How can a small protein grip a surface where greasy aromatic rings lie among acidic side chains and exposed loop backbone? It has to cover the rings while leaving the polar groups access to partners or water. This site on a bacterial YopX protein domain-containing protein poses that problem to a 64-residue minibinder.

Target sequence: MSFKNWGNKEASLEALYLLDSAFLEPGEEYLRLISKKEDENSLRYVVDNGQGDLLDVIFTREAVLVRGFDHENELNALSAGSDKSVVEQIYSGEAAKFRSYFLPDEIEQTTFFIWYDGIEHQNLVGSSDGGRWLLGYAFDDFAKFSEFVKGYYEIDFDDEMLKKLYEKGELEKEKLKEIR

Starting binder: GEGYLTYQQKAAIFVQLAPRVLEIIKDDPDAPIPQALIDEHAEKFGVSVETVELLIGLRRRKAR

Predicted starting complex, target first:
């Protein structure tokens, strides 16, 4: 079940997923911007901006889990000279019970971790927020969604098509083919 | 926020890079990628060496 303030963000991620999937041709999965995985108890979206940064959002029954990886962030444990204990601090205390949602490699690729169980929680490390600008890929504003997709695909999509997608989860694939 | 690679930029880079990487790793998925290949593509597409290295990492994960 999505939290109320994450309901708009969930719909936005679904809209982005539907558009991206419609753009991909067979054999073009390496171009995928956003992936989706769903099972009985969870819904997961991963946004990959192509620069090495990831936003990973898992809607679960107990919380919305948000893993961010900003590859240039000072909290990147994979960088030369980095403090390997950073990841342990990020997932310490109450956060530790959520590690089972992630593979070991995914845990190592974390510069921030947030969980929402009615309120927002995060274990901060030093003065860095870990790259929370990545949360911007979970849009809650149509104008920002529209601006992003037009820039990302370099296409001046019809605004009515985008509104229908954003507000209703309905993609007008015939219009998409004409614009491409 | 930080920049992103557009769909067209990703496609252009992968079209050029993928055959070269696949040839290198066909017998050894962990074979090192020559720095010269990385530098060549960074210069050609006007992106950082780090960007090319990350794209190679994404490519290797798919190949496995």
């Amino acid at each position: 079940m999505s939290f109320k303030n994450w309901g708009n963000k969930e719909a936005s991620l679904e809209a982005l997923y539907l558009l991206d999937s419609a753009f991909l041709e067979p054999g073009e999965e390496y171009l995928r911007l956003i992936s989706k995985k769903e099972d009985e108890n969870s819904l997961r979206y991963v946004v990959d901006n192509g620069q090495g940064d990831l936003l990973d959002v898992i809607f679960t029954r107990e919380a919305v889990l948000v893993r961010g990886f900003d590859h240039e962030n000072e909290l990147n444990a994979l960088s030369a000279g980095s403090d390997k204990s950073v990841v342990e601090q990020i997932y310490s205390g109450e956060a530790a019970k959520f590690r089972s949602y992630f593979l070991p490699d995914e845990i190592e690729q974390t510069t921030f971790f947030i969980w929402y169980d009615g309120i927002e929680h995060q274990n901060l490390v030093g003065s860095s927020d870990g790259g929370r600008w990545l949360l911007g890929y979970a849009f809650d504003d149509f104008a920002k969604f529209s601006e992003f997709v037009k820039g990302y695909y370099e296409i001046d999509f019809d605004d009515e098509m985008l509104k229908k997608l954003y507000e209703k989860g309905e993609l007008e694939k015939e219009k998409l083919k004409e614009i491409r | 926020g930080e920049g992103y690679l557009t769909y067209q930029q990703k496609a252009a880079i992968f079209v050029q890079l993928a055959p070269r990487v696949l040839e290198i790793i066909k017998d050894d998925p962990d074979a090192p990628i020559p720095q010269a290949l990385i530098d060549e593509h960074a210069e050609k597409f006007g992106v950082s060496v780090e960007t090319v290295e990350l794209l190679i990492g994404l490519r290797r994960r798919k190949a496995r």

All structures and binding effects here are computed, not measured. Each trial makes one replacement in the reference, the best binder so far.

## Trial 1

Problem: Binder Thr51, in helix 3, grazes target Gly50 and Gln51. Is predicted binding tighter, looser or the same with T51D?

Solution: About the same, so the reference stays. Asp51 hydrogen-bonds to target Gln51, but the binder shifts, and contacts gained and lost around target Asn49 may even out the result.

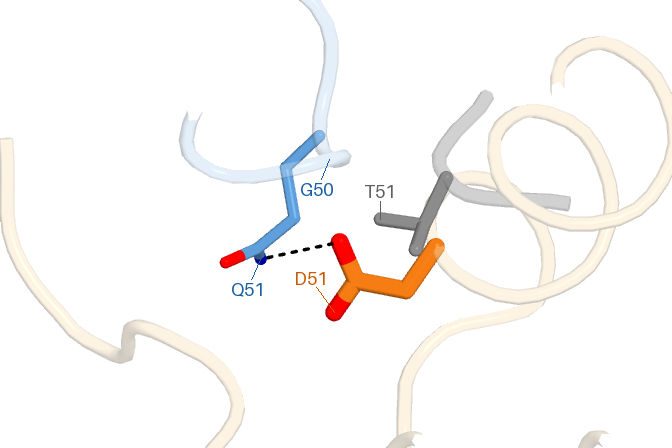
T51D beside target Gly50 and Gln51, with the old side chain gray, the new one orange and target residues blue. Here and below, any dashes link polar atoms that lie close in one sampled model; the description keeps to bonds found in a majority of the models.

## Trial 2

Problem: Tyr4, in the binder's opening loop, rests against target Asn49, Phe148, Gly151 and Tyr152. Does Y4D give better predicted affinity than the reference has?

Solution: No, poorer. The variant cannot be placed reliably; a small, charged aspartate probably cannot replace the ring's broad contact.

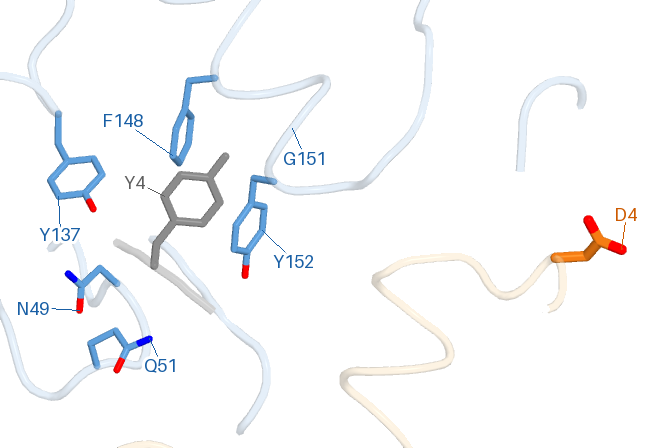
Y4D laid onto the reference pose, near target Asn49, Phe148, Gly151 and Tyr152.

## Trial 3

Problem: Binder Phe14, in helix 1, touches target Tyr30. With F14L, would modelled binding get stronger?

Solution: Yes, much stronger, and this becomes the reference. Leu14 meets both target Tyr30 and Leu31, and the binder shifts, rearranging its opening loop's contacts. The smaller, branched side chain may fit this hydrophobic patch more snugly.

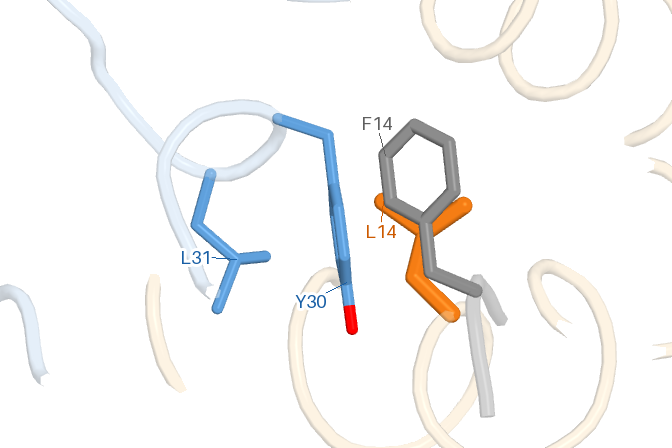
F14L with target Tyr30 and Leu31.

## Trial 4

Problem: Binder Leu55, in helix 3, only brushes target Gly50. Is L55S expected to reinforce the interaction?

Solution: No, it is expected to undermine it severely. No dependable binding position emerges. The slight contact hardly explains this; leucine may support the binder's own fold.

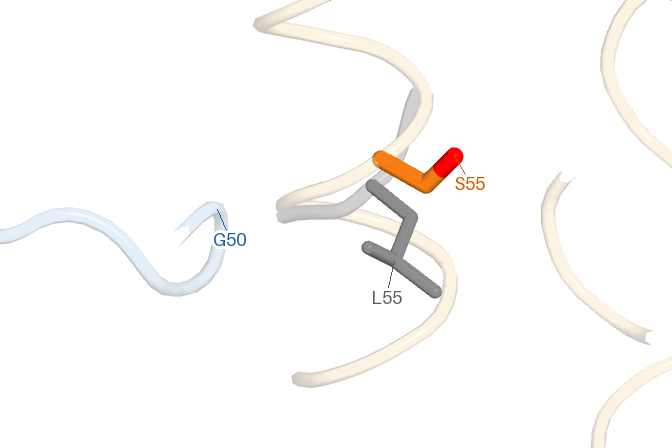
L55S overlaid on the reference pose, beside target Gly50.

## Trial 5

Problem: Binder Thr6, just before helix 1, touches and hydrogen-bonds to target Glu154. What does T6M do to predicted affinity?

Solution: It lowers it sharply, leaving the binder's placement uncertain. Methionine has no hydroxyl to offer the glutamate, a plausible cause.

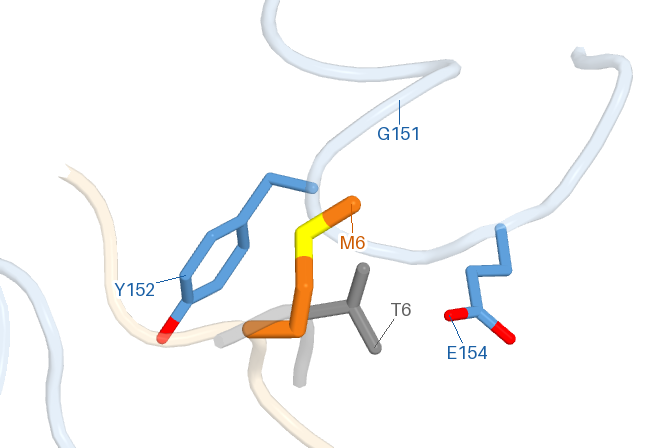
T6M with target Gly151, Tyr152 and Glu154.

## Trial 6

Problem: Binder Leu58, in helix 3, lies against target Gly50. Does L58P damage computed binding?

Solution: It doesn't; binding is stable, and the reference stays. Pro58 touches target Asp48, while binder Lys62 gains a hydrogen bond to target Glu29's backbone. These may offset proline's usual cost in a helix.

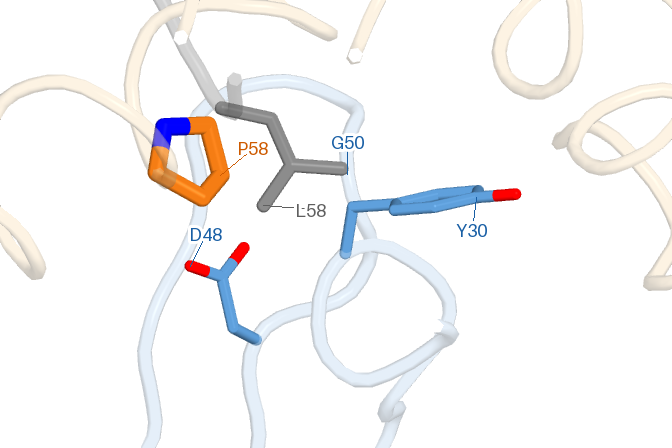
L58P with target Tyr30, Asp48 and Gly50.

## Trial 7

Problem: Binder Tyr7, in helix 1, nestles among target Phe23, Leu31, Tyr152 and Tyr153, hydrogen-bonding to the backbones of Phe23 and Tyr152. Is modelled binding tighter, looser or unchanged with Y7W?

Solution: Far looser, with no trustworthy pose. Tryptophan is probably too bulky for this pocket, and it lacks tyrosine's hydroxyl.

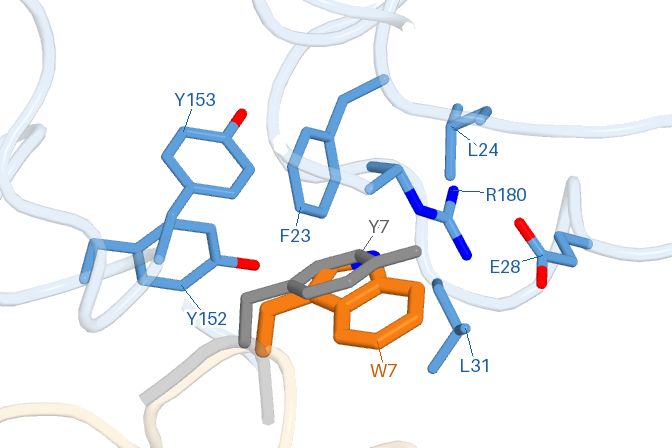
Y7W among target Phe23, Leu31, Tyr152 and Tyr153.

## Trial 8

Problem: Leu5, in the binder's opening loop, leans on target Gln51 and makes a backbone hydrogen bond to it. Does L5K improve predicted affinity?

Solution: No, it is far poorer, and the binding geometry is unresolved. Lysine could make the same backbone bond, so leucine's shape or hydrophobicity probably matters.

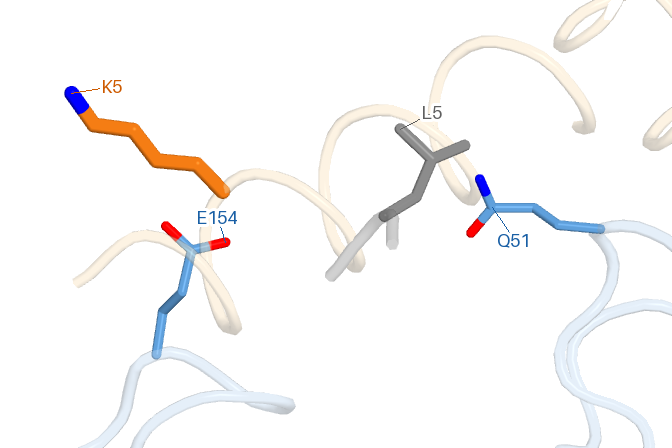
L5K laid onto the reference pose, near target Gln51 and Glu154.

## Trial 9

Problem: Binder Lys62, late in helix 3, contacts target Tyr30. Would K62R strengthen computed binding?

Solution: No, it would stay about the same, so Lys62 remains. Arg62 adds a salt bridge to target Asp48 and hydrogen bonds to the backbones of target Tyr30 and Arg32. These may only repay the cost of displacing water.

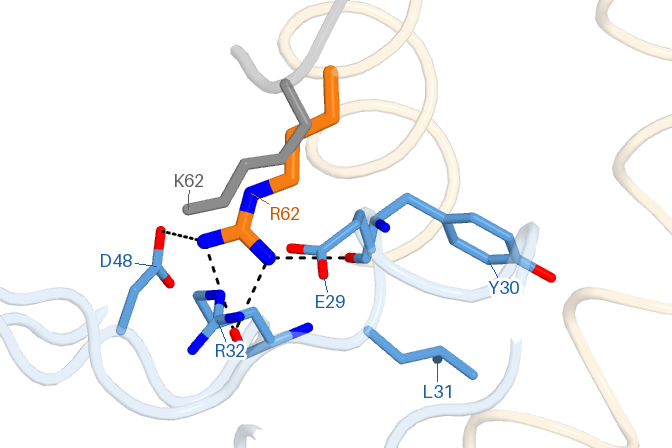
K62R with target Tyr30, Arg32 and Asp48.

## Trial 10

Problem: Binder Ala11, in helix 1, touches target Leu31. Is A11R predicted to reinforce the interaction?

Solution: Yes, and it joins the reference. Arg11 keeps that contact and forms a salt bridge with target Glu28. Its long stem and charged tip seem suited to the acidic rim of a hydrophobic patch.

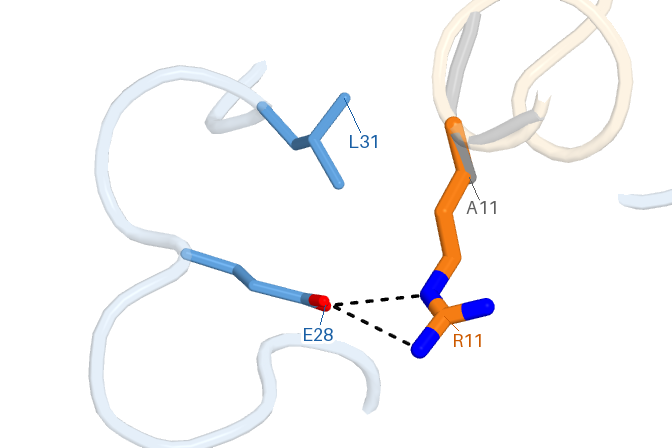
A11R with target Glu28 and Leu31.

## Trial 11

Problem: Binder Leu5 still holds target Gln51 through packing and a backbone hydrogen bond. What does L5W do to modelled affinity?

Solution: It lowers it greatly, and no reliable arrangement appears. Since lysine also fares badly, the loop probably needs leucine's size and shape as well as its hydrophobicity.

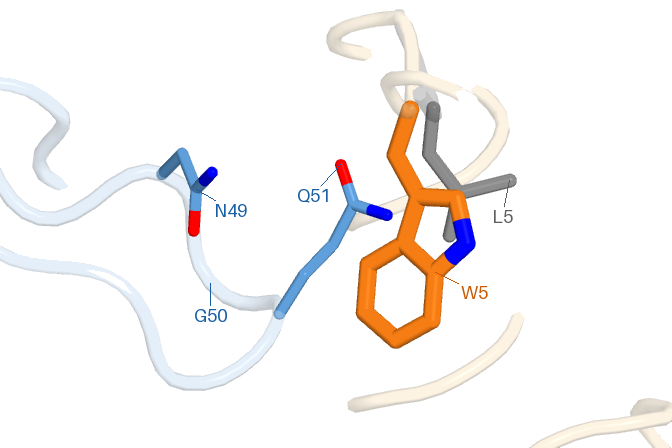
L5W with target Asn49, Gly50 and Gln51.

## Trial 12

Problem: Binder Arg59, in helix 3, rests on target Tyr30. Does R59F harm predicted binding?

Solution: It doesn't; binding improves, making this the reference. Phe59 also meets Tyr30, and binder Lys62 gains contact with target Glu29. An uncharged ring probably covers the tyrosine at less cost than flexible arginine.

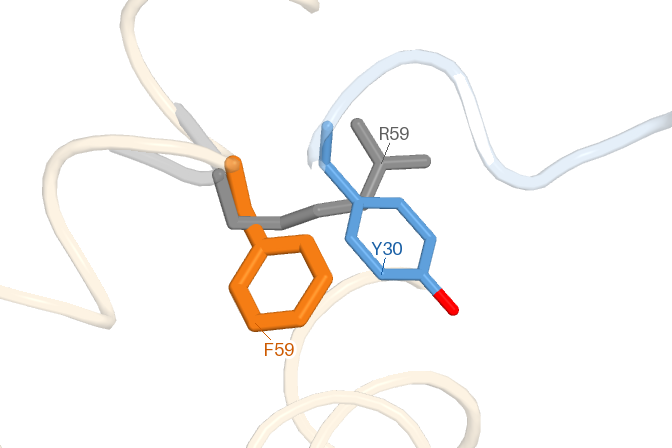
R59F with target Tyr30.

## Trial 13

Problem: Binder Thr6 retains its hydrogen bond to target Glu154. Is computed binding tighter, looser or the same with T6K?

Solution: Looser. Lys6 touches the glutamate without that bond, and binder Leu5, Tyr7 and Gln8 lose contacts. As with methionine, the short hydroxyl-bearing side chain appears to be missed, despite lysine's complementary charge.

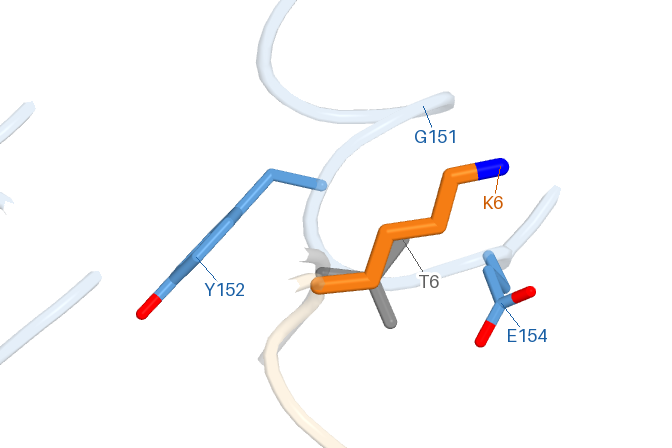
T6K with target Gly151, Tyr152 and Glu154.

## Trial 14

Problem: Binder Ala18, in helix 1, sits against target Tyr30. Does A18L give better expected affinity?

Solution: No, poorer. Leu18 keeps the contact, but others rearrange: some form, while binder Leu14 loses target Leu31 and binder Tyr7 loses its hydrogen bond to target Phe23. Extra bulk may nudge the helix out of place.

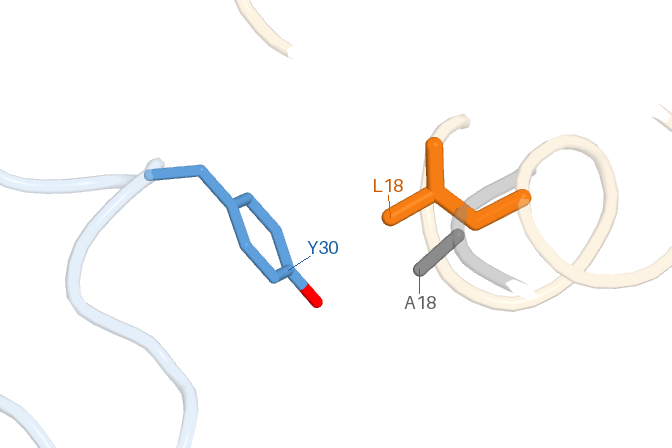
A18L with target Tyr30.

## Trial 15

Problem: Binder Leu58 still contacts target Gly50. With L58F, would predicted binding get stronger?

Solution: No, it would weaken. Phe58 reaches target Tyr30, Asp48, Asn49 and Gly50, so lost contact is no explanation. The ring may crowd a polar loop that tolerates leucine or proline.

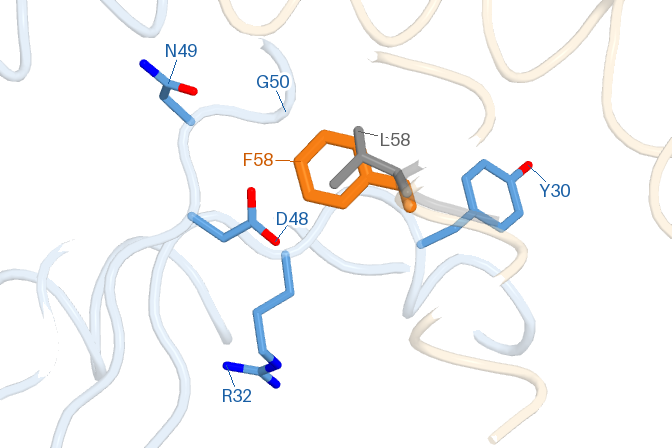
L58F with target Tyr30, Asp48, Asn49 and Gly50.

## What the target wants

The best design overall carries A11R+F14L+R59F. It is predicted to bind far better than the start, with a confidently modelled interface.

Final binder: GEGYLTYQQKRAILVQLAPRVLEIIKDDPDAPIPQALIDEHAEKFGVSVETVELLIGLFRRKAR

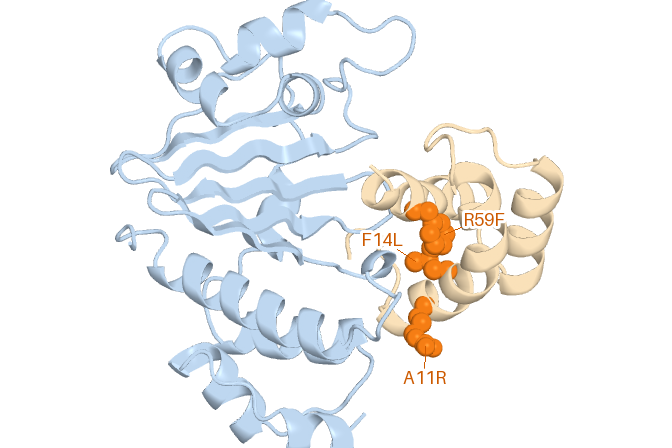
The final complex, with the target pale blue, the binder pale orange and the side chains of A11R+F14L+R59F as orange spheres.

The predictions favor a binder with Tyr7 in the target's aromatic pocket, preceded by aromatic Tyr4, Leu5 against target Gln51, and Thr6 hydrogen-bonded to target Glu154. Around target Tyr30 and Leu31, they favor closely sized hydrophobic groups on the binder: branched Leu14, small Ala18 and aromatic Phe59. Binder Arg11 pairs with target Glu28, and binder Leu55 is worth keeping despite its modest contact.

They disfavor aspartate at binder position 4, lysine or tryptophan at 5, long side chains at 6, serine at 55, and extra bulk at 7, 18 or 58. Added polar contacts at 51 and 62 bring no clear predicted gain, so fit appears to matter more than how many contacts a side chain makes.